Substitutions in a minibinder against a PilZ domain-containing protein

The binder covers a surface made of β-strands, their adjoining loops and the final helix of a PilZ domain-containing protein from Pseudomonadota. The binder itself is a helical miniprotein of 68 residues. All structures and outcomes described here are computed predictions, and none comes from an experiment.

Target sequence: MTNSSVERRKKTRLQCSEGFSASKLNNGTNEFELTSINYTHDGIALFKPQPLPDIDQFEISFDYVLDGETVRIERLPCAIVHVHDSDEGVMYGAAFKLEETSAKQIEDLIRIEEDIALKASMIV

Starting binder sequence: SEESREAIKEFLRELVQIDSAEEQFDHMKEFIKENPELVEEAIEILRQIGGLFAGLAAFFEYLLRAHQ

Folding the sequences together gives this model.
């Protein structure tokens, strides 16, 4: 099922898969899809070929498959704290607002971080 | 080849140890410039790992296309 009110006209420059590799930022009126590049339990690095609007507060959503089940992070408050422009696009550092986040959700964020660290060791 | 596969693994090991997304970005661009024939295989390895690394693969593929 493909549904997009904005299909980026001709093609998507950055292919994003479902689940964790593509995160959604929401600013209350619009939703943006970005590629997740780097992650810790307190923040995430995101990439987009074209810049986001000049708004610095968002809610982020993403799914992560862990042990055959999906851990769902929905509308987690975050702030853009770093921006890096390049010829290829824009990279954003987003910090999660953990003081506004439930203990259960923080636990899930940490479990995701631990699983990513485990999978990274497979490259060794 | 086995030599190519080892070169790719070493590159990926270095890449995942970089804390800065900006430095990862520069490291990937350098790899594309110096080893363009290996990039597609590196992308596929990242895809097979999945999760965050599938996103990194998509980003790497985007960089490859941008340098054509």

In the starting model, the binder's fourth helix lies along the target strand bearing Ile37 and Asn38 and reaches Phe47. Its second helix faces target His84, Glu88 and Met91, while its first and third helices meet the target's final helix around Ile123. Each round alters the parent sequence, meaning the best binder so far, and is compared with it.

Round 1 puts aspartate in place of Glu22 and arginine in place of Phe53, and predicted affinity goes down. In the parent, Glu22 of the second helix rests on target His84, and Phe53 of the fourth on target Lys119 and Ala120. The variant cannot be placed with confidence. A shorter acid may fall short of the histidine, and arginine brings a positive charge toward a lysine, but the two effects cannot be separated.

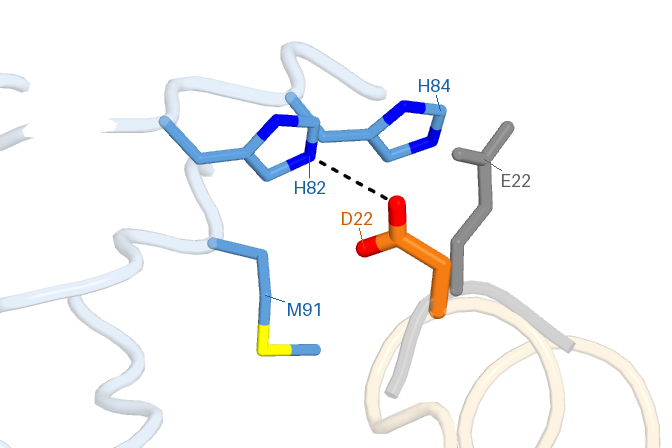
Aspartate in place of Glu22 near target His82, His84 and Met91, with the old side chain in gray, the new one in orange and target residues in blue. In every panel, a dashed line is a polar contact in that particular model; the description keeps to bonds found in a majority of the models.

Round 2 tests isoleucine in place of Gln24, in the second helix, and affinity in silico improves over the parent. Glutamine only grazes target Ile37 and Asn38, whereas isoleucine packs against Ile37. Pairing two nonpolar side chains plausibly explains the gain, which comes even though binder Leu52 loses touch with target Phe20. Ile24 joins the parent sequence.

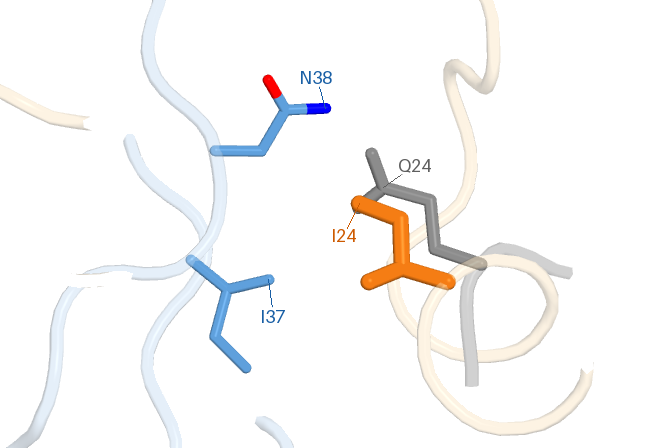
Isoleucine in place of Gln24, with target Ile37 and Asn38.

In round 3, lysine in place of Leu56 is predicted to be roughly neutral for binding. This fourth-helix leucine lies against target Ile37; lysine instead hydrogen-bonds to the Ile37 backbone and to Asn38, while binder Leu52 picks up target Phe20 and Tyr39. The new interactions may just repay the lost nonpolar contact and the cost of shielding a charge from water. Leu56 stays.

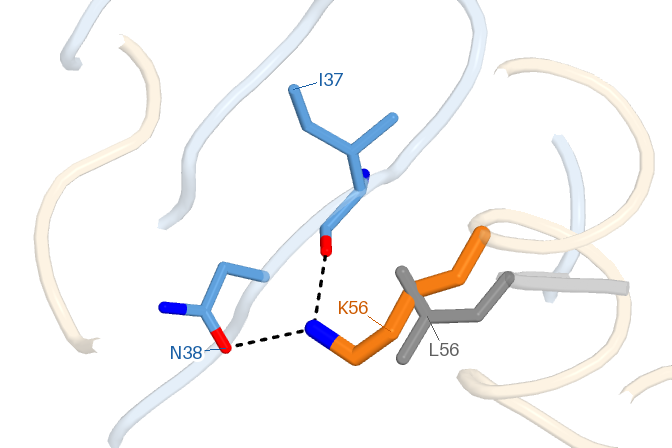
Lysine in place of Leu56, with target Ile37 and Asn38.

For round 4, with threonine in place of Gly50 and leucine in place of Phe53, the computed change in binding is a decrease. Gly50, in the loop before the fourth helix, brushes target Lys119, and Phe53 covers Lys119, Ala120 and Ile123. No reliable pose emerges for the variant. Threonine may strain a turn suited to glycine, or leucine may cover too little of the target helix.

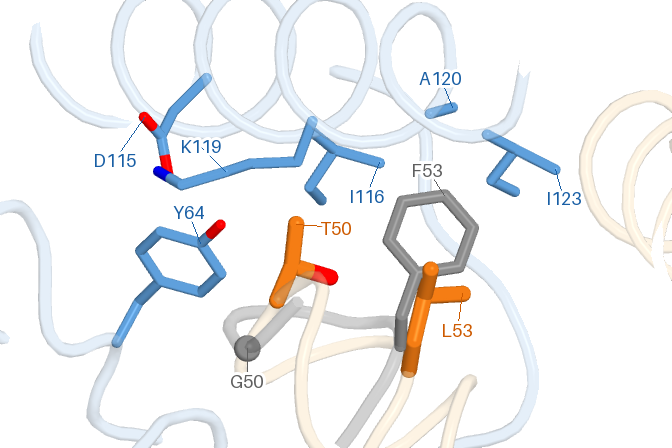
Threonine in place of Gly50 and leucine in place of Phe53, with target residues including Tyr64, Lys119, Ala120 and Ile123.

Round 5 has arginine in place of Leu46 and alanine in place of Ile49, and modelled binding appears greatly diminished. Both sit in the third helix, where Leu46 makes no lasting target contact and Ile49 presses on target Lys119 and Ile123. The variant's placement is uncertain. Alanine would remove most of that packing, and arginine might disturb the binder's own fold.

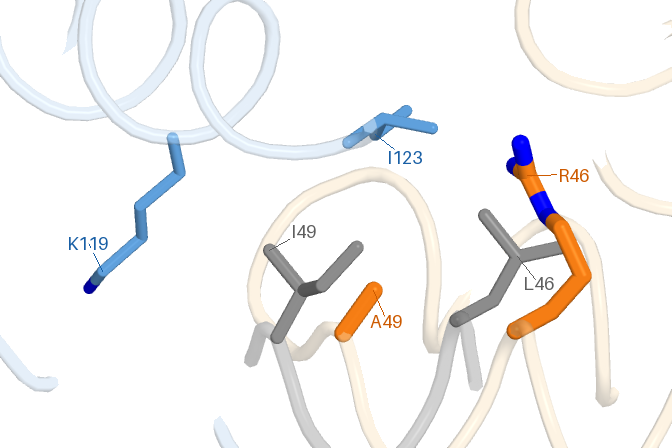
Arginine in place of Leu46 and alanine in place of Ile49, with target Lys119 and Ile123.

With isoleucine in place of Leu56 in round 6, predicted affinity falls. Both side chains touch target Ile37, but the binder shifts. Its Asp19 loses a backbone hydrogen bond to target Asn38, Lys9 replaces Arg13 against target Val124, and Leu52 regains target Phe20. Isoleucine branches nearer the backbone than leucine or lysine does, which may make it an awkward fit here.

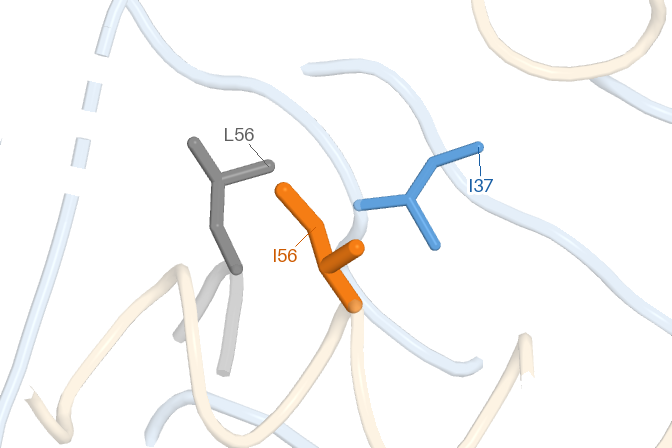
Isoleucine in place of Leu56, with target Ile37.

Round 7 introduces tyrosine in place of both Arg13 and Leu46, and affinity in silico declines relative to the parent. Arg13, in the first helix, lies against target Val124, a contact tyrosine does not sustain. Tyr46 newly reaches target Ile123, and binder Leu52 regains target Phe20. The contacts alone do not explain why this exchange is unfavorable.

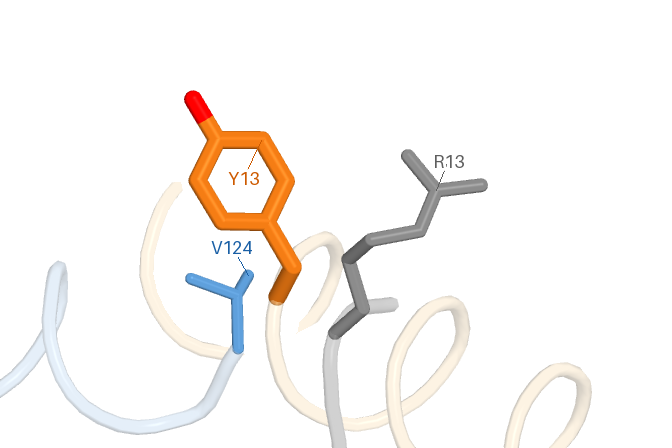
Tyrosine in place of Arg13, with target Val124.

In round 8, glutamate in place of Arg65 is expected to leave binding about the same. The fourth-helix arginine sits close to the like charge of target Arg8. Glutamate removes that pairing but finds no stable partner, while the binder shifts and its Leu52 meets target Phe20. The repulsion probably costs little, and Arg65 is retained.

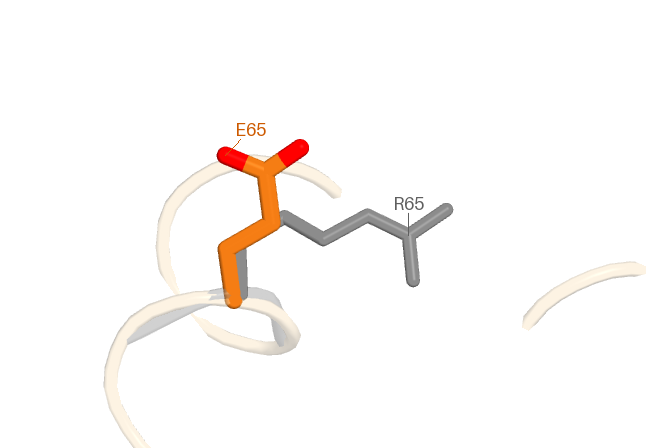
Glutamate in place of Arg65, with the old binder laid onto the new pose and no target residue near enough to draw.

For round 9, with lysine in place of Gly51 and glycine in place of Ala58, the predicted change in binding is a large decrease. Loop residue Gly51 skims target Tyr64 and Lys119, while Ala58 has no regular target partner. The variant yields no trustworthy pose. Lysine could crowd the loop or repel Lys119, and glycine could loosen the fourth helix.

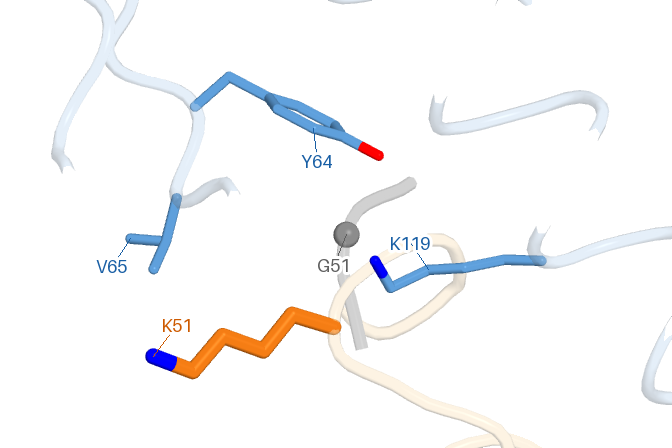
Lysine in place of Gly51, with the variant laid onto the earlier pose near target Tyr64, Val65 and Lys119.

In the presence of phenylalanine in place of Leu56, in round 10, modelled binding appears diminished. Leucine's contact with target Ile37 gives way to a complex that cannot be modelled confidently. Taken with the lysine and isoleucine variants, this suggests a site that accepts a flexible chain but has little room for a ring or an early branch.

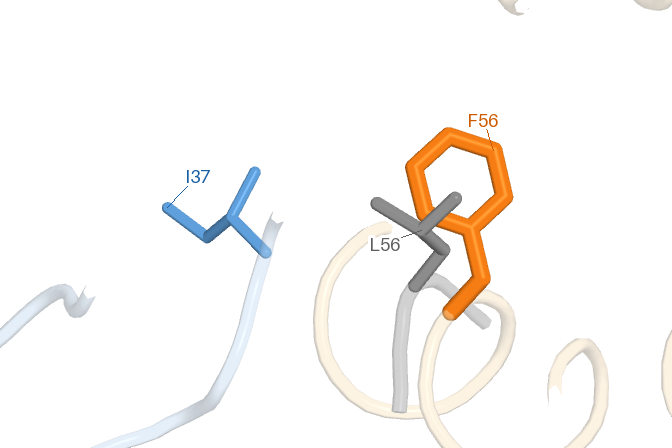
Phenylalanine in place of Leu56, with the variant laid onto the earlier pose beside target Ile37.

Round 11 combines glutamine in place of Leu52 with leucine in place of Phe59, and predicted affinity stays about the same. Leu52, early in the fourth helix, contacts target Ser36, Ile37, Asn38 and Ile116. Glutamine gives up Ser36 but adds hydrogen bonds to Asn38 and the Ile37 backbone, which may compensate for burying a polar group. Leu59 keeps phenylalanine's contacts with target Ile37 and Phe47. Neither substitution is carried forward.

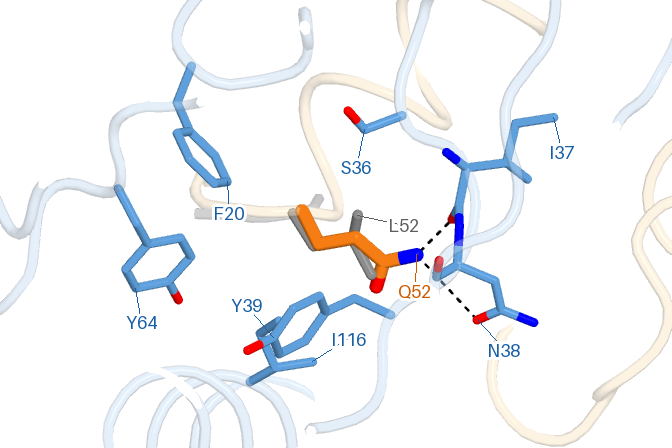
Glutamine in place of Leu52, with target residues including Ser36, Ile37, Asn38 and Ile116.

With glycine in place of Ile49 and tryptophan in place of Phe59 in round 12, affinity in silico drops below the parent's. The original residues pack on separate target patches, Ile49 on Lys119 and Ile123, and Phe59 on Ile37 and Phe47. The variant has no dependable pose. Glycine may leave the first patch bare, and tryptophan may overfill the second.

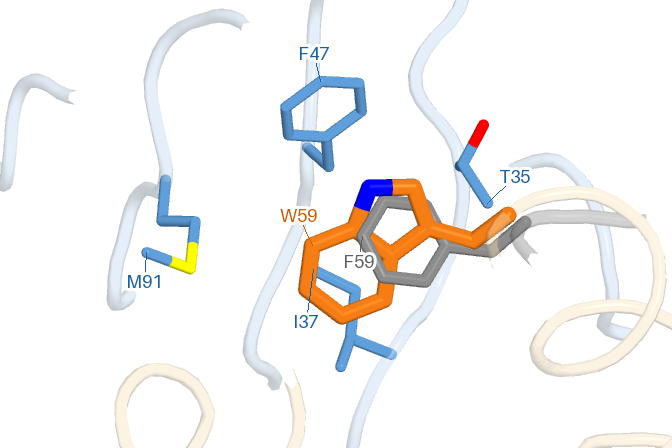
Tryptophan in place of Phe59, with target Thr35, Ile37, Phe47 and Met91.

In round 13, glutamine in place of Lys9 together with serine in place of Gly55 is a large predicted gain for binding. Gly55, in the fourth helix, scarcely meets target Thr35 and Ser36; serine packs on target Ser21 and Ser36 and hydrogen-bonds to the Ser36 backbone. In the first helix, Lys9 has no steady partner and Gln9 only grazes target Ile123. The binder shifts, and its Arg13 leaves target Val124. Serine filling a small polar gap is the likelier explanation, though it is not tested alone. Both substitutions enter the parent sequence.

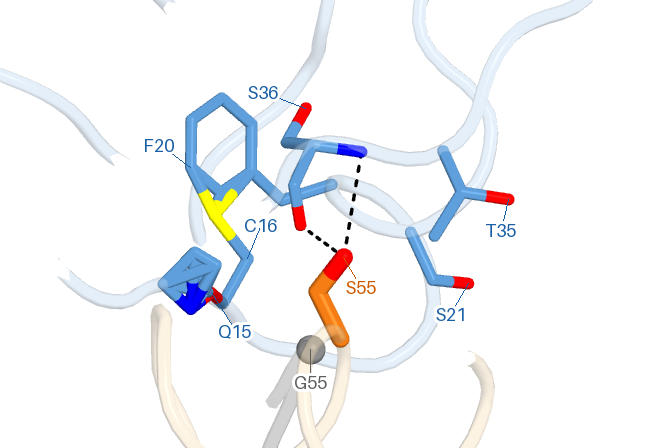
Serine in place of Gly55, with target residues including Ser21, Thr35 and Ser36.

For round 14, with tyrosine in place of Ile49 and glutamine in place of Ser55, the modelled change in binding is a decrease. Tyr49 keeps target Ile123 but loses Lys119. Gln55 hydrogen-bonds to the backbones of target Phe20 and Ser36 but no longer touches Ser21. The binder moves, breaking its Glu22 hydrogen bond to target His82 and its Leu52 contact with target Asn38. Either larger side chain could be displacing it.

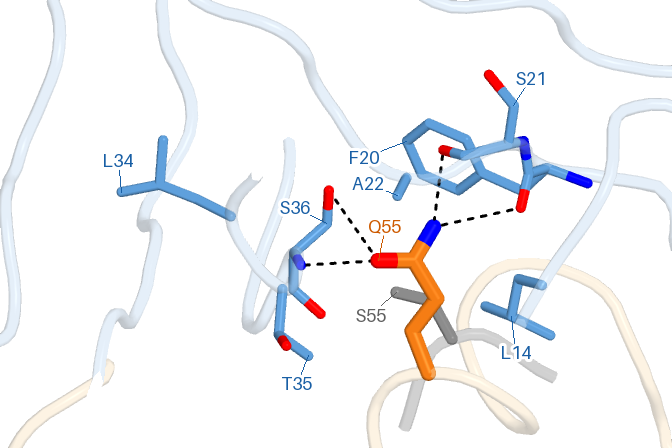
Glutamine in place of Ser55, with target residues including Phe20, Ser21 and Ser36.

Round 15 has methionine in place of Phe25 and arginine in place of Ala66, and computed binding appears enhanced. In the second helix, Met25 retains phenylalanine's contacts with target Glu88 and Met91 but not Ser86. Near the end of the fourth helix, Ala66 hardly reaches target Glu88, whereas arginine lies against it and hydrogen-bonds to the Asp87 backbone. Binder Ala21 and Phe59 gain target Met91, while binder His67 leaves Glu88. A positive charge suits this acidic loop, but either substitution may contribute, and both are carried forward.

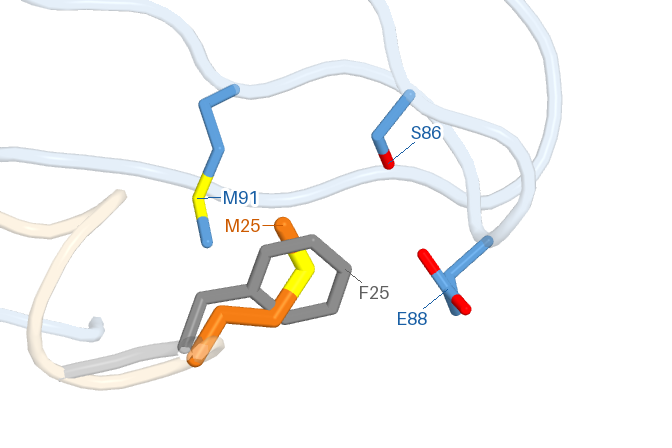
Methionine in place of Phe25, with target Ser86, Glu88 and Met91.

With tyrosine in place of Asp19 in round 16, predicted affinity goes down. This loop position keeps its backbone hydrogen bond to target Asn38. Elsewhere, binder Val16 loses target Ile123 and Met25 loses target Glu88, while Arg13, Leu52 and His67 gain contacts. These mixed changes offer no clear cause, although aspartate may help shape the loop between the first two helices.

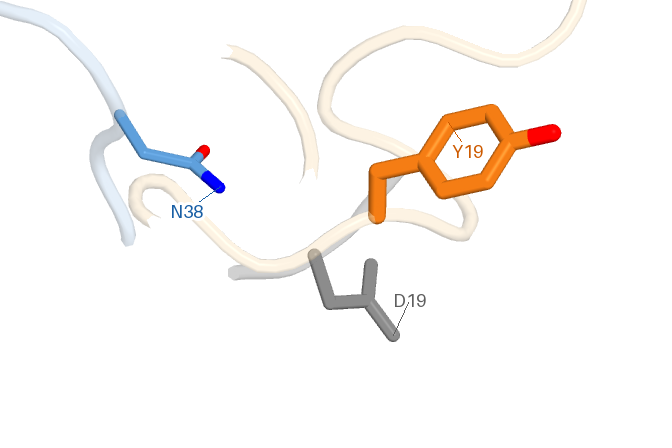
Tyrosine in place of Asp19, with target Asn38.

Round 17 tests phenylalanine in place of Val16 and leucine in place of Phe53, and affinity in silico falls far below the parent's. Phe16, in the first helix, meets target Ala120 and Ile123 as valine does. Phe53 spans target Ile116, Lys119, Ala120 and Ile123, but leucine only brushes Lys119 and Ile123. Binder Met25 also loses target Glu88, despite new contacts from Leu12 and Glu22. Loss of the ring at position 53 is a plausible cause, though crowding by Phe16 cannot be excluded.

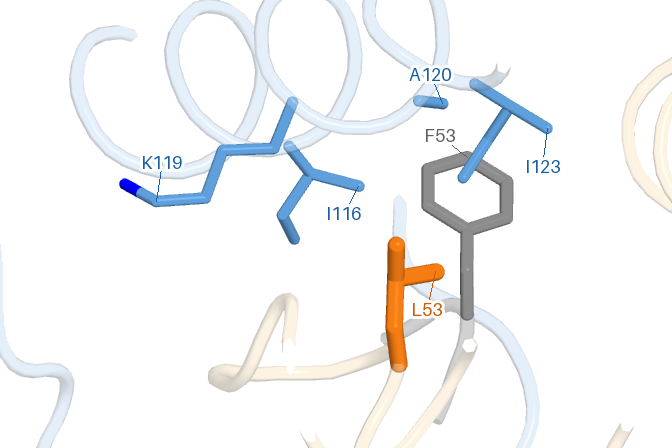
Leucine in place of Phe53, with target Ile116, Lys119, Ala120 and Ile123.

In round 18, aspartate in place of Ile49 with leucine in place of Phe59 is a predicted loss for binding. Asp49 touches target Ile123 but loses Lys119, despite their opposite charges. Leu59 keeps target Ile37 and Phe47 but misses Met91. The second helix also adjusts, with binder Glu22 moving its hydrogen bond from target His82 to His84. Since Leu59 appears in a neutral pair in round 11, suspicion falls more on the aspartate, although the parent differs.

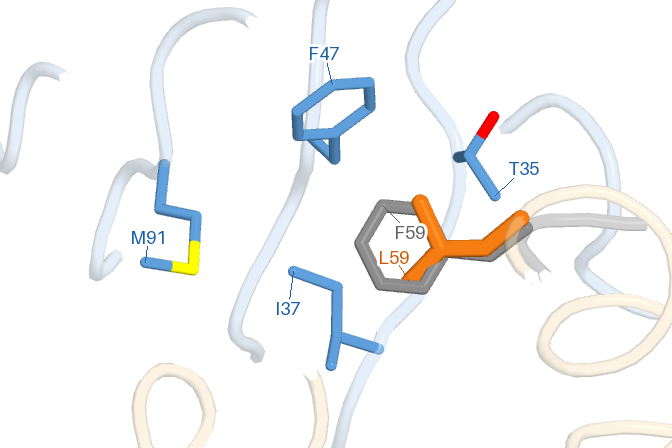
Leucine in place of Phe59, with target Thr35, Ile37, Phe47 and Met91.

For tyrosine in place of Leu52, in round 19, the computed change in binding is a large decrease. Tyrosine keeps target Phe20, Asn38 and Ile116, trades Ser36 for Ile37, and hydrogen-bonds to the Ile37 backbone. However, binder Ile24 loses target Ile37, and Ala21 and Phe59 lose target Met91, which Glu22 now touches. Because the slimmer glutamine is tolerated in round 11, bulk seems a likelier problem than polarity.

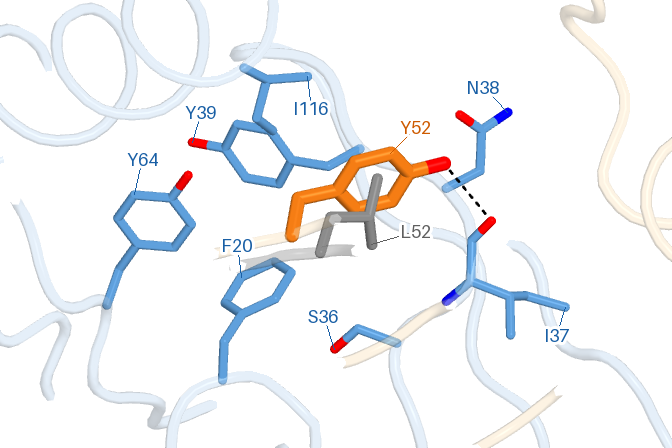
Tyrosine in place of Leu52, with target residues including Phe20, Ile37, Asn38 and Ile116.

The best design overall is the round 15 variant, which carries Gln9, Ile24, Met25, Ser55 and Arg66. Its interface is modelled with confidence, and it is predicted to bind far better than the starting design.

Final binder sequence: SEESREAIQEFLRELVQIDSAEEIMDHMKEFIKENPELVEEAIEILRQIGGLFASLAAFFEYLLRRHQ

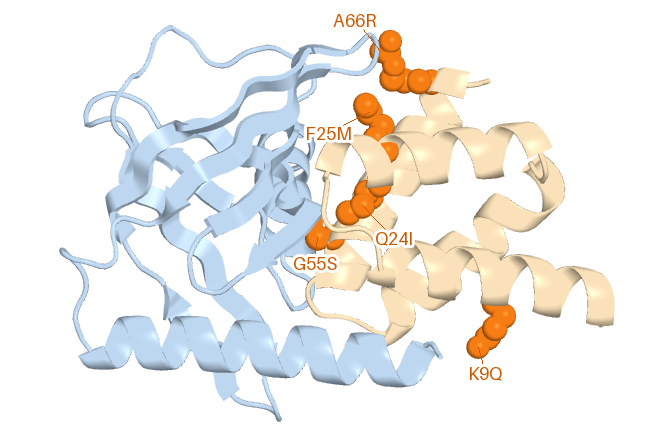
The final complex, with the target in pale blue, the binder in pale orange and side chains that differ from the start as orange spheres.

The predictions favor a binder that surrounds target Ile37 with nonpolar side chains of suitable size: isoleucine at binder position 24, leucine at 52 and 56, and phenylalanine at 59, which also reaches target Phe47 and Met91. Flexible polar residues that hydrogen-bond to this strand appear tolerated at 52 and 56, without a gain. Beside target Ser36, the favored design has a small hydrogen-bonding serine at 55. Against the target's final helix, it keeps Val16, Ile49 and Phe53; every variant replacing one of these fares worse, though always with a second substitution present. At the acidic Asp87–Glu88 loop, it offers Lys29 for a salt bridge, Tyr62 and Arg66 for backbone hydrogen bonds, and Met25 and Leu63 for packing.

The predictions argue against tyrosine at binder positions 19 and 52, and against phenylalanine or isoleucine at 56. Less directly, they discourage enlarging Ser55 or Phe59 and replacing the loop glycines at 50 and 51. On this surface, an added hydrogen bond seems worthwhile only when the surrounding packing survives.